The target is a lytic transglycosylase domain-containing protein from Alphaproteobacteria.

Target sequence: SQACAPSVAPETLAAIAHVESRFNPLAIGVNRGGRRPPPARDAAEAARMARSLLATGANLDLGLAQINSSNLTWLGLTVEQAFDPCRNLAAAATVLRAGYQVSGPTAEDAQTALRVALSRYNTGDASRGFRNGYVGRVENAAVTLRLSAPPSSTLPTI

Starting minibinder: DDDDNFLFSVMLAMLKLMAKEMKKDPKKVKKEIKKAIKLIKENKKKLSPKQNKFLDKFKKKLENVPKEDEKNPFKFLISMIEKEMQ

The predicted pose of the binder on its target:
Amino acid sequence: SQACAPSVAPETLAAIAHVESRFNPLAIGVNRGGRRPPPARDAAEAARMARSLLATGANLDLGLAQINSSNLTWLGLTVEQAFDPCRNLAAAATVLRAGYQVSGPTAEDAQTALRVALSRYNTGDASRGFRNGYVGRVENAAVTLRLSAPPSSTLPTI
Amino acid sequence: DDDDNFLFSVMLAMLKLMAKEMKKDPKKVKKEIKKAIKLIKENKKKLSPKQNKFLDKFKKKLENVPKEDEKNPFKFLISMIEKEMQ
């Protein structure tokens, strides 16, 4: 089967999905002021709407974890797969891991790296996700789930 | 299968987050939970029969919360989720 068991804790991905789409696997976000489409009824309709918008040059956030359309090619993810919950979450873990850079050996260093990775996930920037409140919102969701440690054991070893 | 277990774990965590928000706007959150469960179940190939049975029971309990318990509906729903997460 396709791998949807990514190297990020389920609680972290749930917190991201909560903040990003409120658990709507068919969500379509339109960036840079575009008009949001009507809610899709199923994945096939969501994919058709997304492809239509992308054809006009729109920049979109897709599915459960709101994967940005600019990331599809390097992720090897199709528009249709972005609306598959398993594939979307696996892609989200890949994006989060790409921004996760631990600078020291302590648990605090790992937690700091995770927070910066969340900022990069939302904005592409190490600091803007703190300023726009994104990191705080994900952390609040994670506190609600009683996350006890960063998911260091779920990251790939070098 | 590991893919089925991981997706279900994320789903349980997501349901727990939504249930805790029912205090703020229970009618809206209840609708959102029902819609999320429906949409995810349309990909039944990713969930085991046992996992689908749990979601059916959870949805049924969500729909049948007694009116007096609606002020604290998240407690028993969260208990159901936490038991399943064990």

Every structure and binding effect described here is computed, not measured.

## Mutant 1

How does the starting binder respond to aspartate 1 to histidine, aspartate 3 to histidine and leucine 17 to tyrosine?

Prediction: The combination is severely damaging. On binder helix 1, His3 loses aspartate's hydrogen bonds to the backbone of target Cys4 and Ala5, while His1 makes no lasting contact. Tyr17 keeps leucine's partners and hydrogen-bonds to target His18, but the binder shifts and its Glu21 loses a bond to that histidine. No single cause stands out.

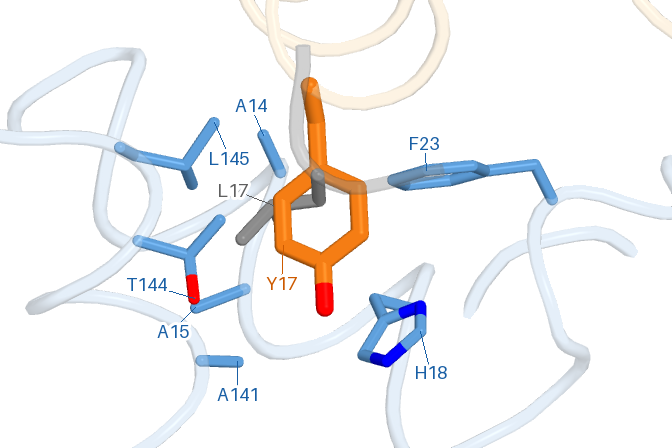
Leucine 17 to tyrosine near target His18 and Phe23, with the old side chain gray, the new one orange and target residues blue. In every panel, a dashed line is a polar contact in that particular model; the text goes by what most predictions agree on, which may be fewer bonds.

## Mutant 2

What follows from leucine 17 to isoleucine, leucine 39 to glutamate and asparagine 43 to leucine?

Prediction: They are tolerated, with little change. Ile17 trades target Phe23 and Thr144 for Ala14. On helix 2, Glu39 loses target Leu26, while nonpolar Leu43 settles against target Pro85, which asparagine only grazes. Gains and losses may cancel, and the starting design remains the current lead.

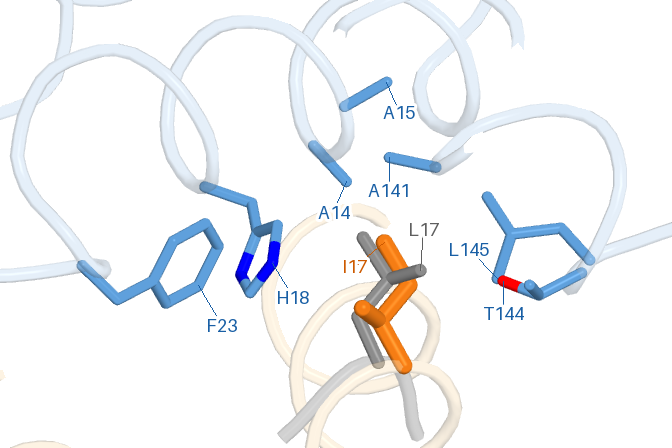
Leucine 17 to isoleucine near target Ala14, His18 and Phe23.

## Mutant 3

What about alanine 13 to glutamine, alanine 36 to glutamine and isoleucine 40 to histidine?

Prediction: The calculation strongly disfavors them and finds no reliable binding arrangement. In the current lead, Ala13 touches target Leu145, Ala36 on helix 2 brushes target Phe23, and Ile40 has no regular partner. Larger polar groups may crowd the interface or disturb the binder's fold.

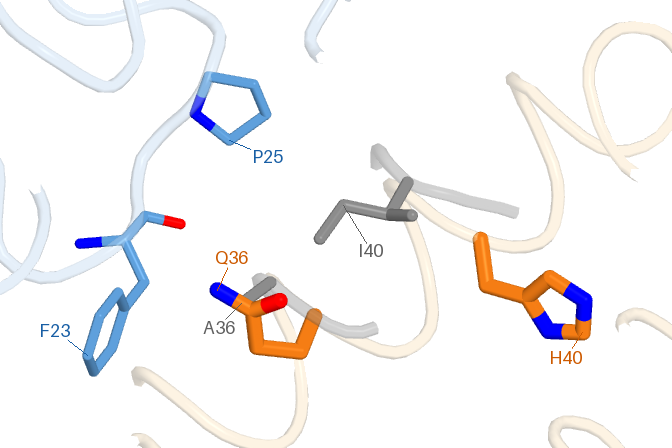
Alanine 36 to glutamine and isoleucine 40 to histidine, overlaid on the earlier pose near target Phe23 and Pro25.

## Mutant 4

How do aspartate 1 to asparagine, phenylalanine 6 to valine and valine 10 to isoleucine fare?

Prediction: Predicted binding is weaker. On helix 1, Phe6 spans target Cys4, Ala5, Pro6, Pro10 and Leu13, whereas valine reaches only Ala5. Ile10 adds target Leu13, apparently too little to replace the ring, and Asn1 stays free.

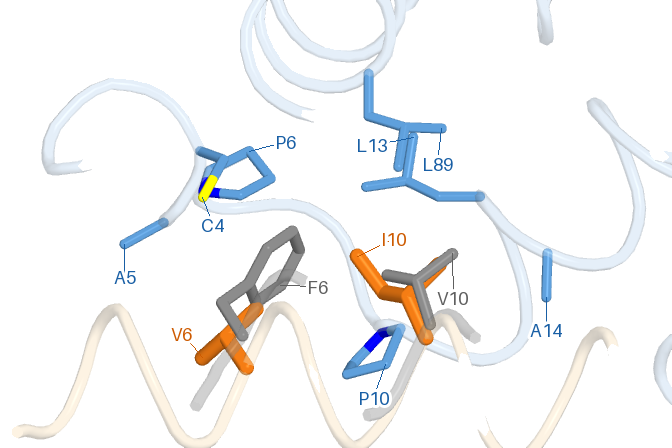
Phenylalanine 6 to valine and valine 10 to isoleucine near target Ala5, Pro10 and Leu13.

## Mutant 5

What happens with phenylalanine 6 to glycine, leucine 7 to isoleucine and alanine 13 to serine?

Prediction: The set is damaging. Glycine gives up all the ring's packing, and the binder shifts. Ile7 rests on target Pro85 and Leu89, which leucine only skims, and Ser13 keeps target Leu145. The missing ring is a likely cause, and glycine may also loosen the helix.

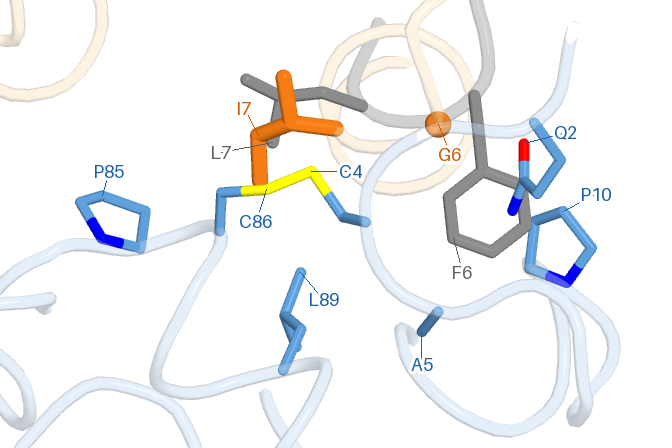
Phenylalanine 6 to glycine and leucine 7 to isoleucine near target Cys4, Pro10 and Pro85.

## Mutant 6

What is the effect of alanine 13 to leucine, leucine 17 to isoleucine and methionine 18 to serine?

Prediction: Computed binding is far weaker, and the binder's placement becomes uncertain. Ile17 appears in a tolerated mutant, so suspicion falls on added bulk at position 13 or the loss of Met18, whose nonpolar chain lies against target Phe23.

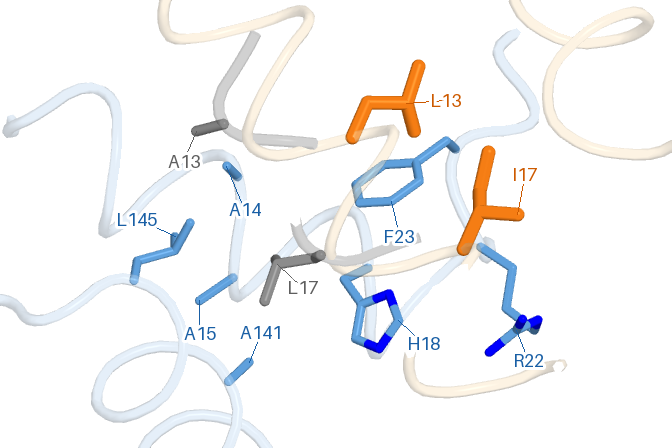
Leucine 17 to isoleucine and alanine 13 to leucine, overlaid on the earlier pose near target Ala14, His18 and Leu145.

## Mutant 7

How does the binder take serine 9 to tyrosine, alanine 13 to lysine and glutamate 21 to serine?

Prediction: These are heavily disfavored, leaving no dependable model of the complex. Small helix 1 residues facing target Pro10 and Leu145 become bulky, and serine cannot reproduce Glu21's salt bridge to target Arg22. Either change could contribute.

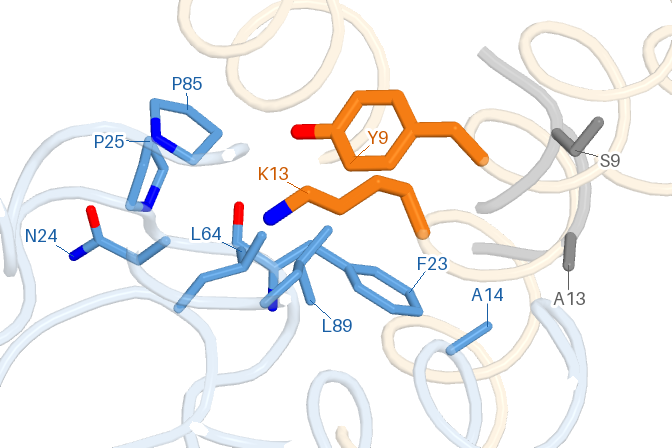
Serine 9 to tyrosine and alanine 13 to lysine, overlaid on the earlier pose with target Phe23, Pro85 and Leu89.

## Mutant 8

What comes of serine 9 to alanine, alanine 13 to serine and glutamate 21 to glutamine?

Prediction: The calculation disfavors them. Ala9 and Ser13 preserve the contacts with target Pro10 and Leu145. Neutral Gln21, however, loses the salt bridge to target Arg22 and the hydrogen bond to target His18, suggesting that the negative charge helps here.

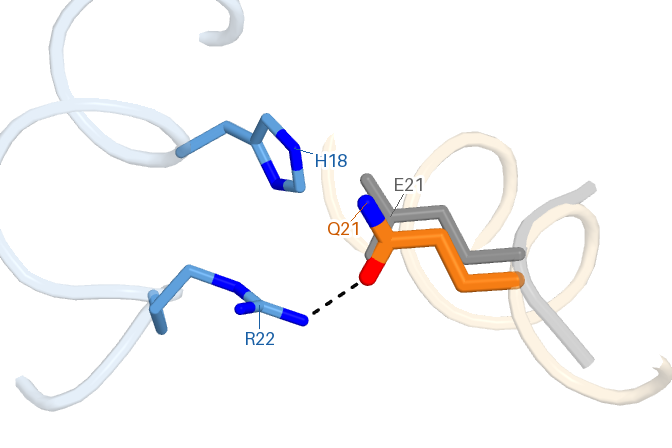
Glutamate 21 to glutamine beside target His18 and Arg22.

## Mutant 9

Where do aspartate 3 to leucine, methionine 14 to leucine and leucine 39 to threonine leave the design?

Prediction: Predicted binding is much weaker, with no trustworthy pose. Flexible Met14 on helix 1 reaches target Ala14, Phe23 and Leu64, and branched leucine may fit there poorly. Leu3 also lacks aspartate's hydrogen-bonding group, and Thr39 offers target Pro25 and Leu26 less nonpolar surface, so the cause is unresolved.

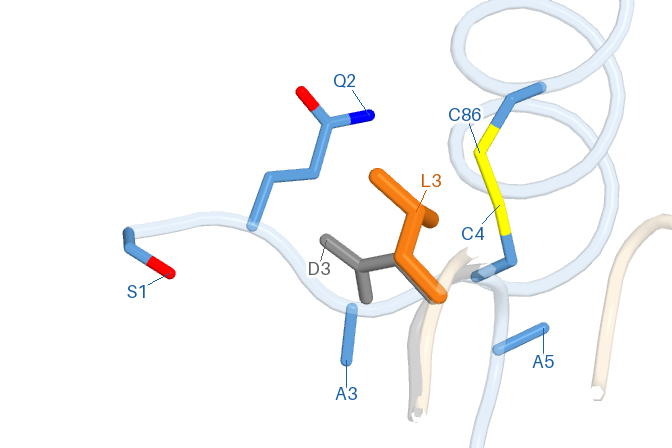
Aspartate 3 to leucine near target Cys4 and Ala5.

## Mutant 10

What results from aspartate 3 to isoleucine, lysine 16 to arginine and lysine 20 to glutamate?

Prediction: This mutant is tolerated, roughly matching the current lead without replacing it. Ile3 lets go of target Cys4 and Ala5, so aspartate's bonds seem dispensable. Further along helix 1, Arg16 and Glu20 retain target Leu145 and Thr144, suggesting that packing matters more than charge there.

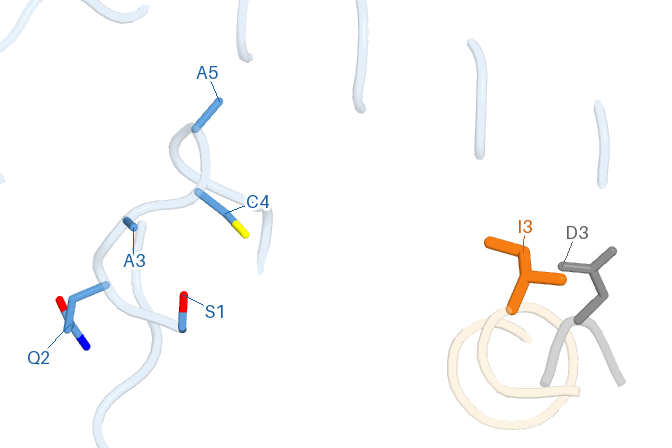
Aspartate 3 to isoleucine near target Cys4 and Ala5.

## Mutant 11

What does the calculation make of serine 9 to phenylalanine, lysine 16 to tryptophan and alanine 36 to leucine?

Prediction: They are highly damaging, and no convincing complex emerges. The original residues sit by target Pro10, Leu145 and Phe23, respectively. Each replacement is bulkier, and together they may prevent the helices from seating.

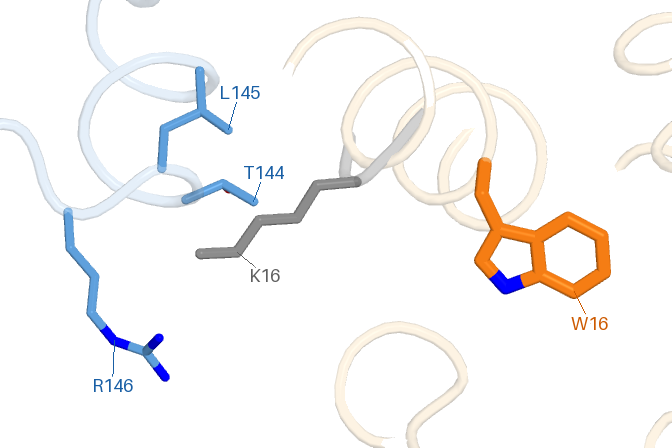
Lysine 16 to tryptophan, overlaid on the earlier pose near target Thr144, Leu145 and Arg146.

## Mutant 12

How do phenylalanine 6 to tyrosine, lysine 16 to leucine and glutamate 82 to leucine compare with the current lead?

Prediction: Computed binding is about the same, so none is kept. Tyr6 preserves most of the ring's packing and hydrogen-bonds to the backbone of target Val8. Leu16 retains target Leu145, and both it and Leu82 on helix 4 reach target Ser148. The extra contacts bring no evident benefit.

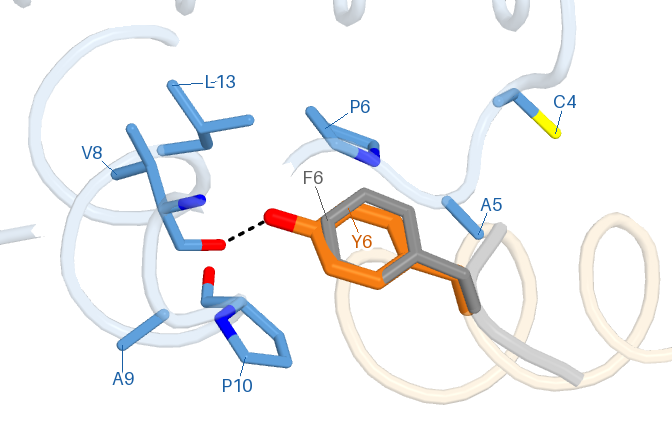
Phenylalanine 6 to tyrosine near target Val8, Pro10 and Leu13.

## Mutant 13

What happens with leucine 17 to glutamate, lysine 20 to arginine and glutamate 21 to proline?

Prediction: The mutant is strongly disfavored, and its position on the target is unresolved. Glu17 puts a charge where leucine meets target Phe23, Ala141 and Leu145. Pro21 removes the acid facing target Arg22 and may distort helix 1. Both look more disruptive than Arg20 beside target Thr144.

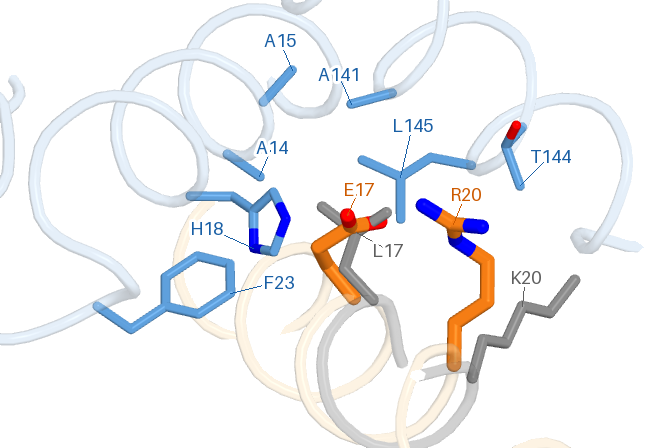
Leucine 17 to glutamate and lysine 20 to arginine near target Phe23, Thr144 and Leu145.

## Mutant 14

What about aspartate 4 to glutamate, asparagine 43 to leucine and leucine 62 to valine?

Prediction: The combination is advantageous and becomes the current lead. Leu43 meets the nonpolar ring of target Pro85, and binder Lys46 gains a salt bridge to target Asp84, although binder Leu39 disengages and Glu21 loses its hydrogen bond. Glu4 and Val62, on helices 1 and 3, make no lasting target contact. Leu43 plausibly helps, but it also appears in neutral mutant 2.

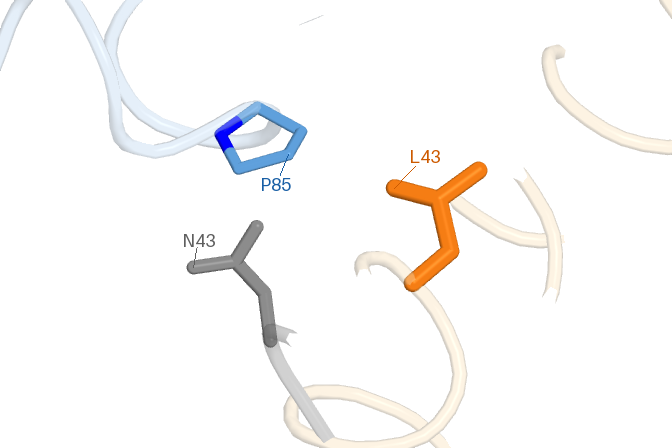
Asparagine 43 to leucine beside target Pro85, with the earlier binder overlaid on the mutant's pose.

## Mutant 15

What follows from leucine 17 to tyrosine, lysine 20 to histidine and glutamate 42 to alanine?

Prediction: They are tolerated, and the current lead stands. Tyr17 keeps its packing and bonds to target His18, while His20 loses a backbone hydrogen bond to target Thr144 and Ala42 on helix 2 recedes from target Pro25. Tyr17 alone therefore seems unlikely to explain mutant 1.

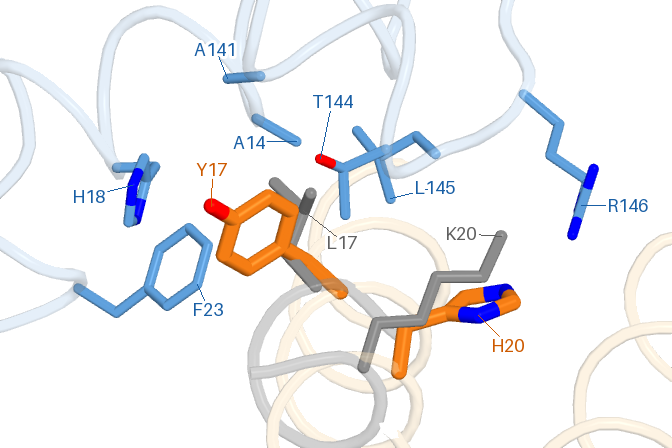
Leucine 17 to tyrosine and lysine 20 to histidine near target His18 and Thr144.

## Mutant 16

How do leucine 17 to isoleucine, lysine 46 to tyrosine and phenylalanine 76 to isoleucine fare?

Prediction: Predicted binding is stronger, and all are carried into the current lead. Tyr46 on helix 2 replaces the salt bridge with packing against target Asp84 and Pro85. Ile17 meets target Ala14, His18 and Phe23, as helix 1 withdraws from target Leu145. Ile76 on helix 4 has no stable target contact. The ring against proline may help, though its effect is not isolated.

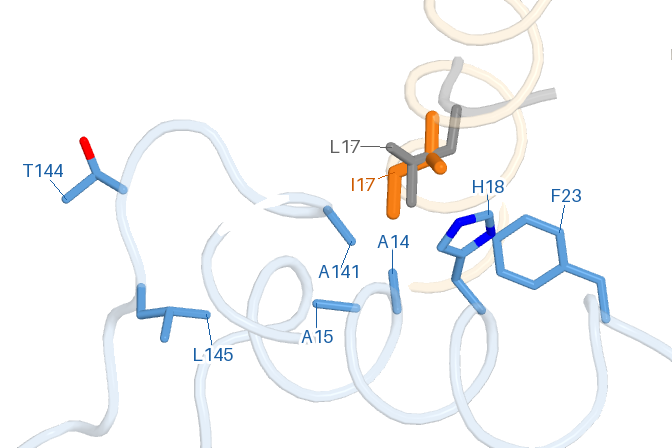
Leucine 17 to isoleucine near target Ala14, His18 and Phe23.

## Mutant 17

What is the effect of alanine 13 to leucine, methionine 18 to alanine and isoleucine 78 to valine?

Prediction: The calculation disfavors this set. Leu13 extends beyond target Glu11 to Pro10, Ala14 and Leu145, but Ala18 loses target Phe23, and binder residues 6, 9 and 10 shed contacts. Val78 on helix 4 does not engage the target. Lost methionine packing or a displaced helix 1 may outweigh the gains.

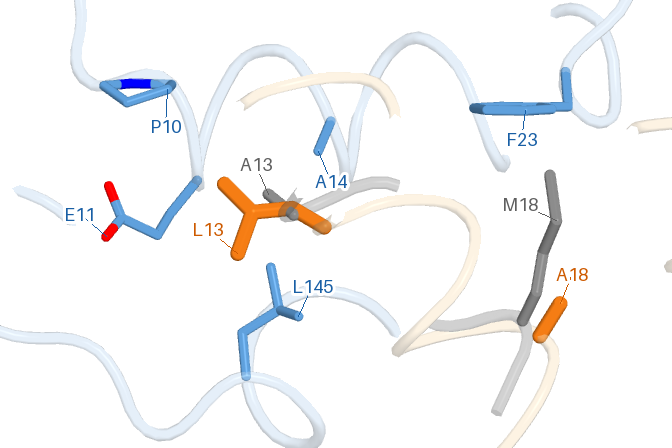
Alanine 13 to leucine and methionine 18 to alanine near target Glu11, Phe23 and Leu145.

## What the target wants

The best design is mutant 16, which includes the mutations of mutant 14 and is predicted to bind far more strongly than the start.

Final sequence: DDDENFLFSVMLAMLKIMAKEMKKDPKKVKKEIKKAIKLIKELKKYLSPKQNKFLDKFKKKVENVPKEDEKNPFKILISMIEKEMQ

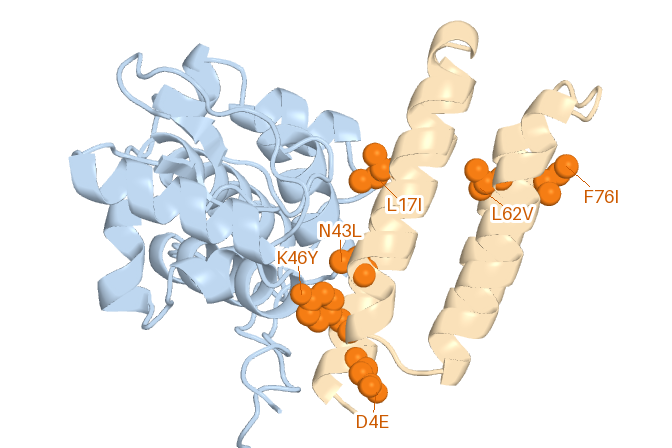
The final complex, with the target pale blue, the binder pale orange and side chains that differ from the start as orange spheres.

Because mutations always come in groups, preferences at single positions are inferences. On helix 1, the predictions favor an aromatic ring at position 6 against target Cys4 to Pro6 and Leu13, followed by nonpolar Val10, Met14, Ile17 and Met18 across target Pro10, Ala14, His18 and Phe23. On helix 2, they favor Leu43 and Tyr46 around target Pro85. Glutamates at 21 and 32 suit the area of target His18 and Arg22, with Glu32 supplying the final salt bridge. Positions 3, 16 and 20 appear more permissive.

The predictions argue against bulk at binder positions 9, 13 and 36, shrinking Phe6 or Met18, a charge at 17, and replacing Glu21.